The target is ribonuclease VapC22: MSEQFLVTDTHPLIYFFCNNQSRLSTKARRAFTAATETMTTVIYVPTPVIWEVAMLVEDKQITISEPFSDWIDELFQYKAIVPASFEVDTVKNYYGLNYHNDPFDRAIVATALQLDLPLISNDGKMHEHKPCKLFWD

The starting nanobody, numbered sequentially along its chain: QVKLQESGGGLVQPGGSLRLSCASSVPISSFLSVGWYRQAPGKQRELVAGINSRGSPFYADSVKGRFTISRDDAKNTVFLQMNSLTTEDTAVYYCNAISLEGGRPYNYWGQGTQVTVSS

Structure prediction before any mutation:
């Protein structure tokens, strides 16, 4: 049974919306397609993911054709693509995640834990340590 | 609170037609999507057809051209017209709706209606 509610990591979002869909698993690509085309899947985008995209654009590691603010506005025009705010309760979940030193990865996992939803990610450390439910294969 | 009630299932011969209804206790416009899934014995539940909040219908490849989804907003009802039925269409059909209320996700299922296609 396909999952109807998911959280995304940074790279799967980039792969889908920035013309690199071959890097997505079949399962992940179908989830993003369902969210954008049929609205039968809802995908939450953690605020730390948006922050990391901004950094990747600034560092020219990814290229987008429109200004960053417009790109974000267009992303959230998809009604089933929903921002997930980083809040005090998110920090409580962040505290105690000691599988990784990267604060962005920890903040993204903390968001998935707060929502109690699977995280779309193929990150090696996440799959090794399984700090939350994962969605890839 | 939100309730989905299916009706219109039954026994039909191959090549026949059925029309399923899903009546909602709330307006259809309040959902991101509403539609139909089906589950045959021993199989996973699969998407059949639906309509999203933009009014766009969508169909599984296996039913395209044979099934038509529609909605009647005044009656808070979604319909699935099923034509040219085959034995592979035998399943329990479930109405499903997804909503976001204040950013919170809600998933609603009906109890299901049996469709049996047999010669």
């Amino acid at each position: 049974m396909s999952e109807q509610f998911l959280v995304t990591d940074t790279h799967p979002l980039i792969y889908f919306f920035c013309n690199n869909q071959s890097r997505l698993s079949t399962k992940a690509r179908r989830a993003f397609t369902a969210a954008t085309e049929t609205m039968t899947t809802v995908i939450y985008v953690p605020t730390p993911v948006i922050w990391e995209v901004a950094m990747l654009v600034e560092d020219k590691q990814i290229t987008i054709s429109e200004p960053f603010s417009d790109w974000i506005d267009e992303l959230f025009q998809y009604k089933a693509i929903v921002p997930a705010s980083f809040e005090v309760d998110t920090v409580k979940n962040y505290y105690g995640l000691n599988y990784h030193n990267d604060p962005f990865d920890r903040a993204i996992v903390a968001t998935a834990l707060q929502l109690d939803l699977p995280l779309i990610s193929n990150d090696g450390k996440m799959h090794e340590h399984k700090p939350c439910k994962l969605f890839w294969d | 609170q939100v309730k989905l009630q299916e009706s219109g299932g039954g026994l039909v011969q191959p090549g026949g037609s059925l029309r399923l209804s899903c009546a909602s206790s709330v307006p259809i416009s309040s959902f991101l999507s509403v539609g139909w899934y089906r589950q045959a014995p021993g199989k996973q539940r699969e998407l059949v057809a639906g309509i999203n909040s933009r009014g766009s219908p969508f169909y599984a490849d296996s039913v395209k051209g044979r099934f038509t989804i529609s909605r009647d907003d005044a009656k808070n009802t979604v319909f699935l017209q099923m034509n040219s039925l085959t034995t592979e269409d035998t399943a329990v059909y479930y109405c499903n709706a997804i909503s976001l209320e204040g950013g919170r996700p809600y998933n609603y299922w009906g109890q299901g209606t049996q469709v049996t296609v047999s010669s």

All structures and binding effects described here are computed predictions, and none has been measured in a laboratory.

## Round 1: Y106M

Following Y106M, the binder is predicted to hold the target about as tightly as before. Tyrosine and methionine alike only graze target F5 from this CDR3 position, which suggests that little depends on the side chain. The starting design remains the baseline, the best design so far, on which each round builds.

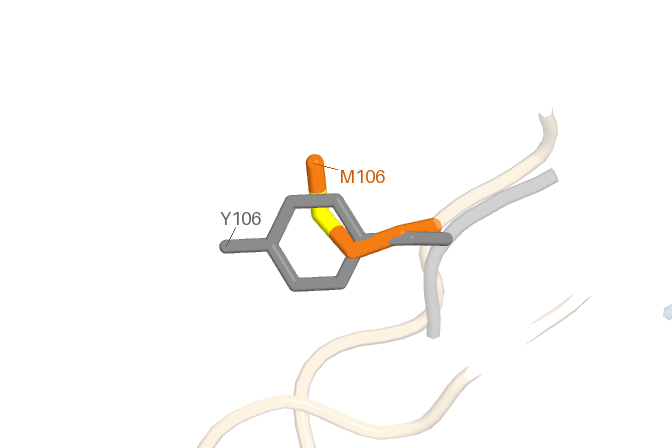
Y106M is shown with the old side chain gray and the new one orange; target residues, blue in close-ups, are too distant to appear here. The close-ups each come from a single predicted structure, whose polar contacts are dashed; a bond that most other predictions lack is treated as absent in the text.

## Round 2: F58T, I98Y, N107F

Predicted binding, given F58T, I98Y and N107F, drops sharply. In the baseline, binder F58 rests on target T38 and T40, binder I98 on target Q4, F5 and T40, and binder N107 hydrogen-bonds to target Q4. The variant has no reliable placement on the target, so the damage cannot be traced to any one mutation. The baseline stands.

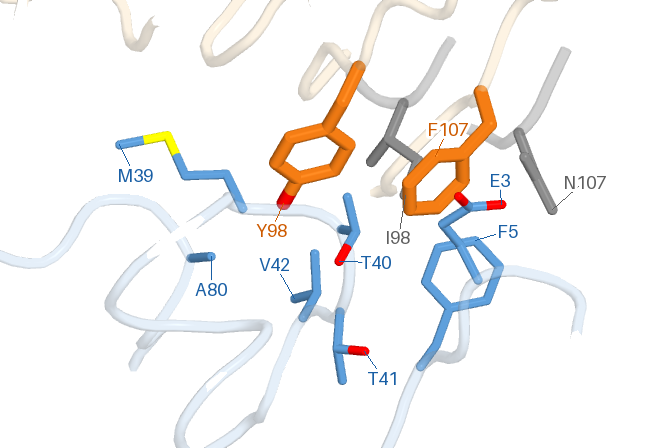
I98Y and N107F are shown with target residues including F5, T40 and V42.

## Round 3: N107T

In a word, the prediction for N107T is better. Like asparagine, threonine at this CDR3 position hydrogen-bonds to target Q4 and lies against target F5, so the contacts alone do not explain the gain. Its branched, less flexible side chain may make the same interactions with less loss of freedom. N107T enters the baseline.

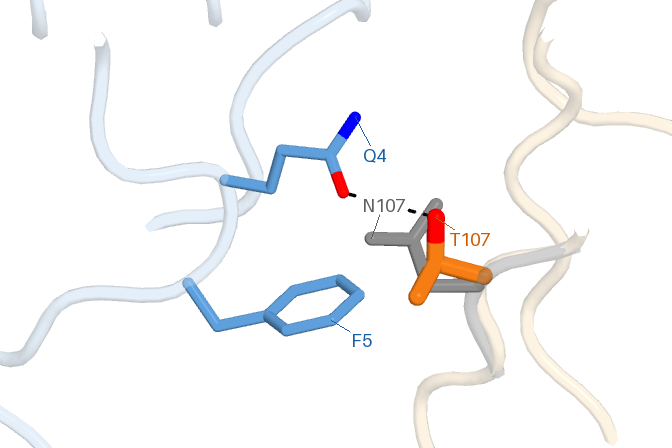
N107T is shown beside target Q4 and F5.

## Round 4: L32F, G103D, T107W

Together, L32F, G103D and T107W greatly weaken predicted binding. Beforehand, binder L32 in CDR1 sits against target M39, K79 and A80, the backbone of binder G103 bonds to target Y44, and binder T107 bonds to target Q4. Every replacement is larger, so crowding is plausible, but no dependable complex emerges to confirm it. None is kept.

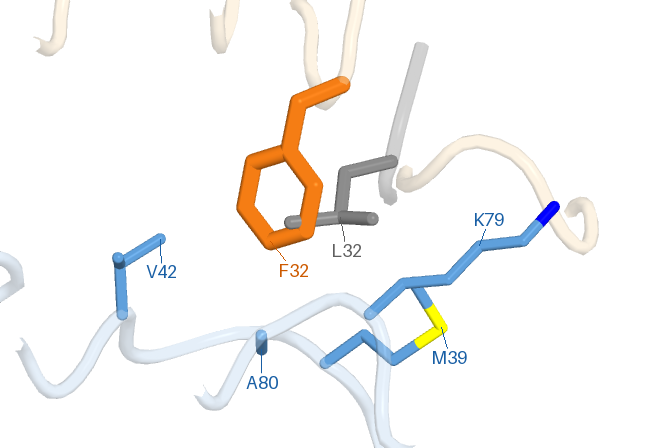
L32F is shown with target M39, V42, K79 and A80.

## Round 5: N96L, T107L

Following N96L and T107L, the binder is expected to bind far less tightly. Both original CDR3 residues hydrogen-bond to target Q4, which a leucine side chain cannot do. Depriving the glutamine of polar partners is a likely cost, although the variant's bound arrangement is uncertain. The baseline is unchanged.

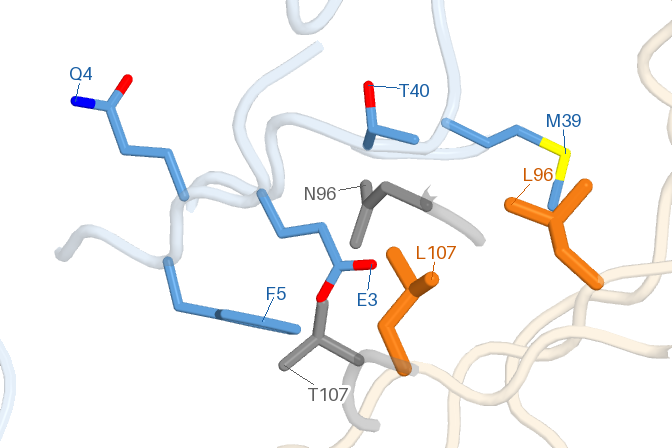
N96L and T107L are shown with target residues including Q4, F5 and T40.

## Round 6: P105V

Modelled binding, given P105V, falls steeply. The ring of binder P105 in CDR3 lies against the aromatic target residues F5 and Y44, whereas the valine variant cannot be placed with confidence. Valine is also hydrophobic, so the trouble may lie in its branched shape or its effect on the loop's backbone. Proline stays in the baseline.

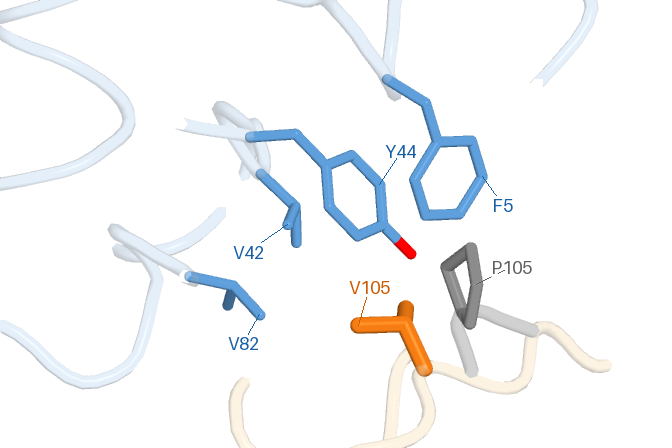
P105V is shown with target F5, V42, Y44 and V82.

## Round 7: S33K, F58Y, I98V

In short, the prediction for S33K, F58Y and I98V is much worse. Binder S33 in CDR1 hydrogen-bonds to the backbone of target M39, a close approach that a long lysine may not tolerate. The other mutations alter side chains that both meet target T40. Without a trustworthy new pose the causes remain entangled, and all three are discarded.

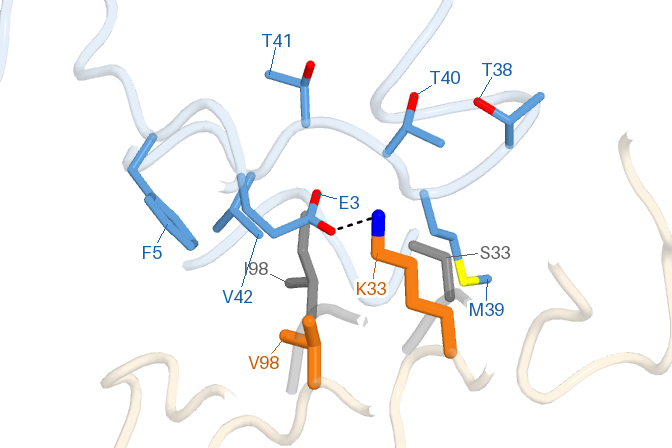
S33K and I98V are shown with target residues including F5, M39 and T40.

## Round 8: R54Y, F58S, I98L

The combination of R54Y, F58S and I98L severely weakens computed binding. In CDR2, Y54 keeps the arginine's contact with target M39 and adds packing and a hydrogen bond to target K79, while S58 retains target T38 but loses T40. Binder L98 meets the same residues as isoleucine did. Elsewhere, binder Y37 gains a hydrogen bond to target Q4, and binder L100 leaves target V42. The lost packing seems to outweigh the new bonds, and the baseline holds.

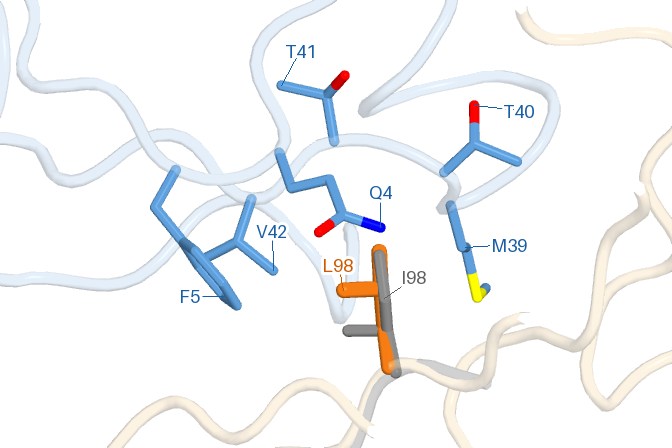
I98L is shown with target Q4, F5 and M39 through V42.

## Round 9: L32Q, I98Q

Following L32Q and I98Q, the binder is predicted to grip far more weakly. Binder L32 and I98 normally present hydrocarbon to the target, around M39 and F5 respectively. Polar amides are probably costly to bury there, though the variant yields no convincing complex to inspect. Neither mutation is carried forward.

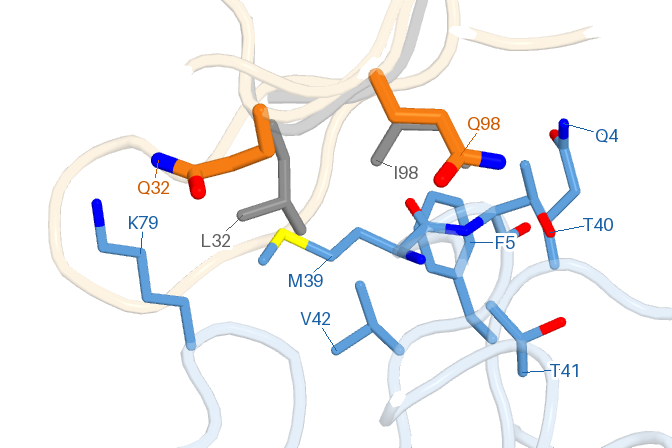
L32Q and I98Q, laid onto the earlier design's pose, are shown with target residues including F5, M39, T40 and K79.

## Round 10: L32N, R54W, L100F

Expected binding, given L32N, R54W and L100F, drops a long way. In the baseline, binder L32 and R54 both touch target M39, and binder L100 touches target V42. The new contacts cannot be established, so polarity at position 32 and bulk at the other sites all remain possible causes. The baseline is retained.

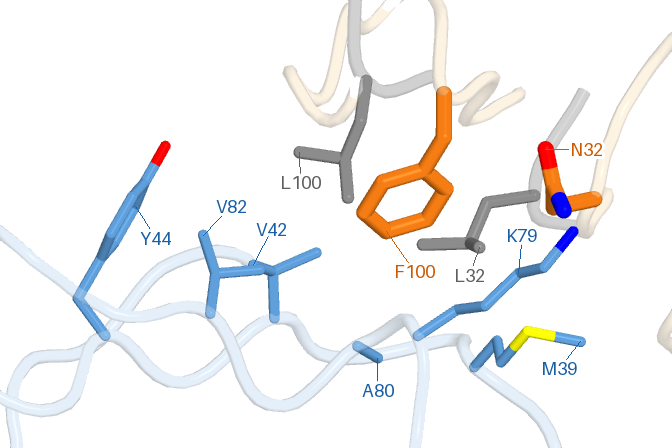
L32N and L100F are shown with target residues including M39, V42, A80 and V82.

## Round 11: R54Y, P105G

Summed up in a word, R54Y with P105G is predicted to be better. Binder Y54 lies on target M39, as arginine did. Binder G105 gives up proline's packing on target F5 and Y44 and instead bonds to Y44 through its backbone, while binder G103 loses its own bond to that residue. Binder N52 gains contact with target T38, and binder L100 loses target V42.

Glycine has a backbone NH that proline lacks and more freedom than either proline or valine, which may let the loop settle differently. Neither mutation is tested alone, however, so the credit cannot be divided. Both join the baseline.

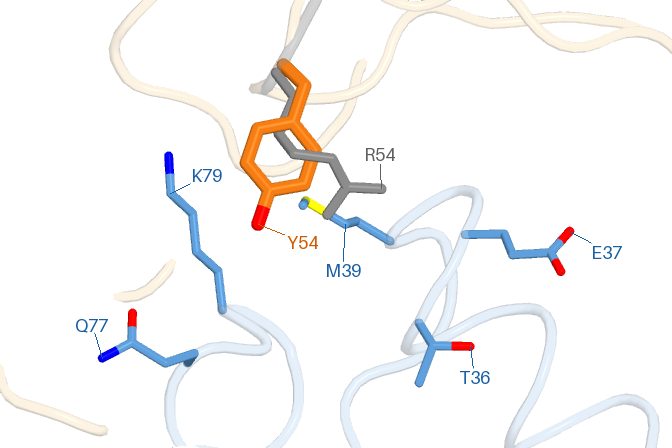
R54Y is shown with target residues including E37, M39 and K79.

## Round 12: S53A, I98L, L100V

Together, S53A, I98L and L100V strengthen predicted binding. Binder S53 only skims target M39 and K79, whereas alanine settles against M39. Binder L98 keeps target Q4, F5 and T40 and extends to T41 and V42. At binder position 100, leucine by now rests on target V82, and valine meets both V82 and V42.

These modest changes of shape appear to improve the nonpolar fit. I98L also belongs to the losing set of round 8, so it does not guarantee a gain. All three mutations are carried forward.

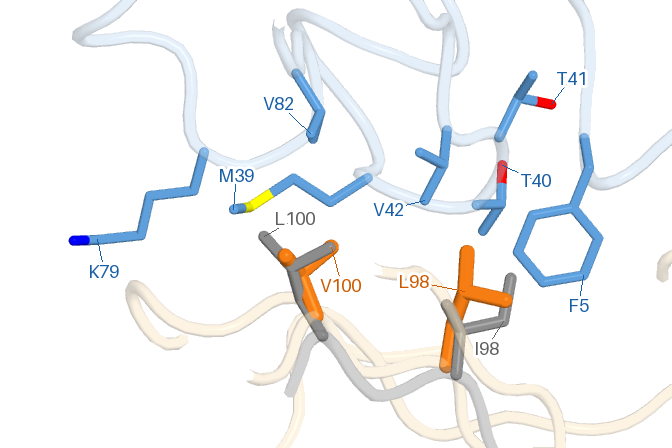
I98L and L100V are shown with target residues including F5, T41, V42 and V82.

## Round 13: L32W, N52S, R104F

Following L32W, N52S and R104F, the binder is expected to attach much less tightly. Binder L32 fits against target M39, K79 and A80, binder N52 bonds to the backbone of target E37, and binder R104 only brushes target Y44. Tryptophan may be too large and serine too short, but the variant's position on the target is unresolved. The baseline stays.

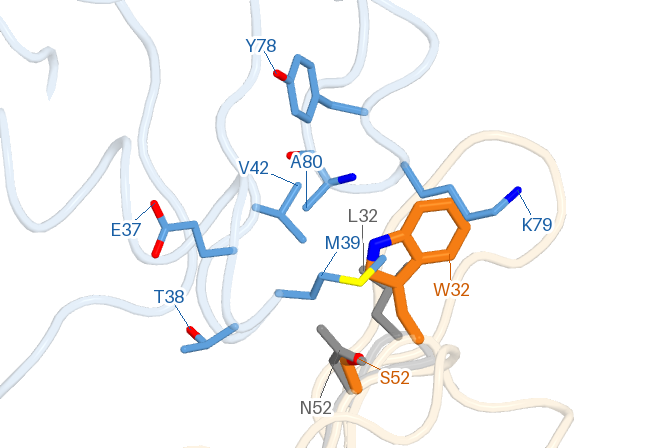
L32W and N52S, laid onto the earlier design's pose, are shown with target residues including E37, M39, K79 and A80.

## Round 14: A53F, N96T, L98I

Computed binding, given A53F, N96T and L98I, declines sharply. Binder F53 reaches target K79 as well as M39. However, binder T96 loses the hydrogen bond to target Q4 and finds no lasting partner, while binder I98 keeps only target Q4 and T40. The CDR3 losses probably outweigh the added CDR2 contact, and the mutations are dropped.

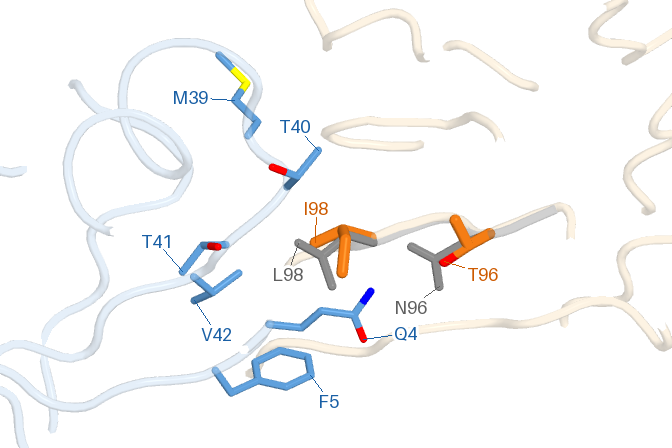
N96T and L98I are shown with target Q4, F5 and M39 through V42.

## Round 15: N52K, V100A

Put briefly, the forecast for N52K with V100A is far worse. Binder K52 preserves the bond to target E37's backbone and the packing on T38 and M39. Binder A100 loses target V42 and V82 and scarcely reaches K79, and binder A53 slips off target M39. Lost hydrophobic contact is a reasonable explanation, although lysine may carry a cost of its own. The baseline is kept.

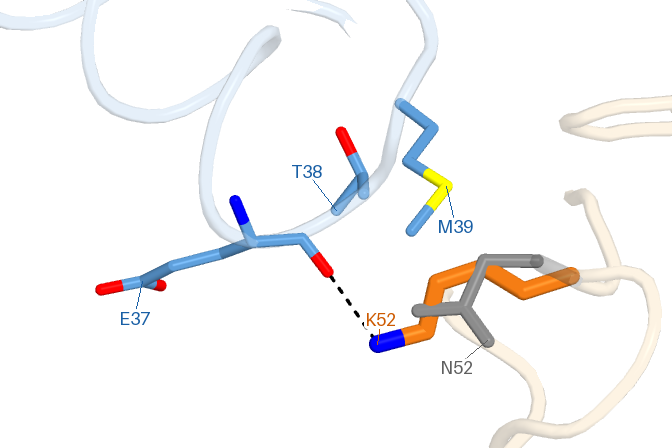
N52K is shown with target E37, T38 and M39.

## Round 16: L32I, N96F

Pairing L32I with N96F weakens modelled binding. Binder I32 retains leucine's partners, while binder F96 trades the hydrogen bond to target Q4 for packing on T40. Binder A53 gains target K79, but binder L98 loses target Q4 and binder V100 loses target V42. The ring may both remove a useful polar interaction and displace its neighbours. Neither mutation is adopted.

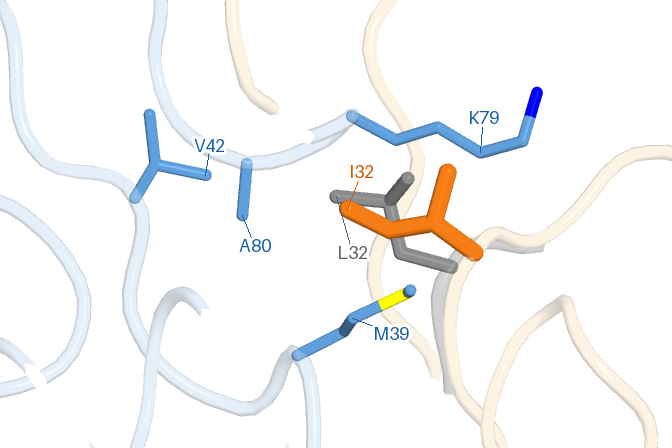
L32I is shown with target M39, V42, K79 and A80.

## Round 17: S33V

Following S33V, the binder is predicted to bind far less tightly. Valine touches target M39 and T40 but has no hydroxyl to bond to the M39 backbone, and binder L98 loses target T41 and V42. Here the loss belongs to a single mutation, suggesting that serine's small size and hydrogen bond help seat this whole stretch of the target. Serine stays.

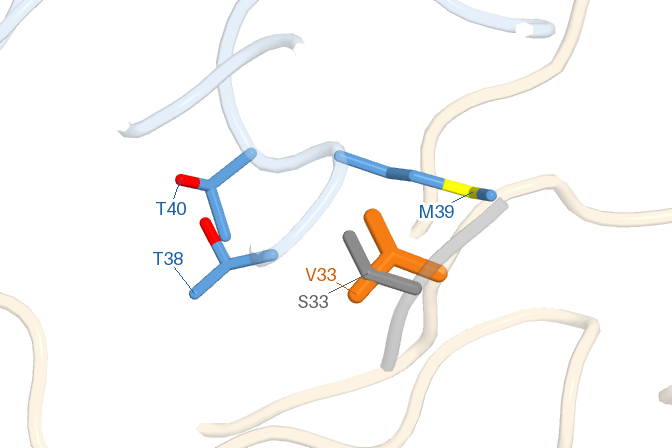
S33V is shown with target T38, M39 and T40.

## What the target favors

The best design is the baseline from round 12, which carries S53A, R54Y, I98L, L100V, P105G and N107T. It is predicted to bind far better than the starting nanobody, and its interface is modelled with confidence.

Its sequence is: QVKLQESGGGLVQPGGSLRLSCASSVPISSFLSVGWYRQAPGKQRELVAGINAYGSPFYADSVKGRFTISRDDAKNTVFLQMNSLTTEDTAVYYCNALSVEGGRGYTYWGQGTQVTVSS

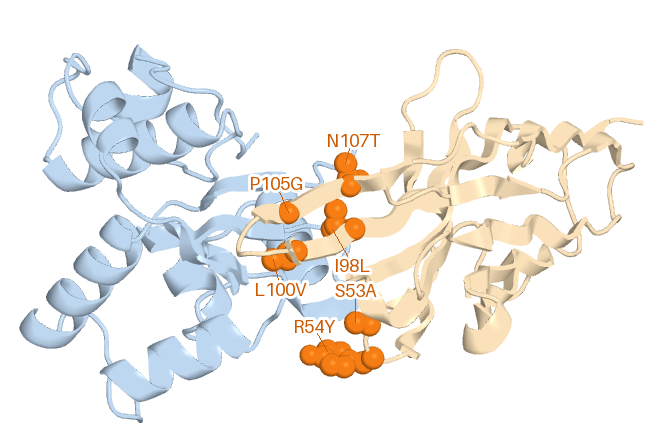
The final complex is shown with the target pale blue, the binder pale orange and the side chains that differ from the start as orange spheres.

The predictions favor closely fitted nonpolar surface along the target's T38 to V42 stretch and its neighbours. Binder L32, A53 and Y54 gather around target M39, and the ring of binder F58 covers target T38 and T40. In CDR3, medium-sized aliphatic side chains suit the site, with L98 spanning target Q4, F5 and T40 to V42, and V100 bridging target V42 and V82.

They also favor compact polar side chains where the target offers hydrogen bonds: binder S33 and N52 for the backbones of target M39 and E37, and binder N96 and T107 for target Q4. Glycine at binder position 105, introduced alongside Y54, presents its backbone to target Y44. In the framework, binder Q44 bonds to the backbone of target M1, though no round tests it.

The clearest things to avoid, each shown by a single mutation, are valine at binder positions 33 and 105. Combined mutations argue more tentatively against polar or aromatic residues at 32 and 98, small residues at 58, alanine at 100, and large hydrophobic residues at 96 and 107. Overall, the predictions favor refining the fit while keeping polar partners for the target's Q4 and exposed backbone.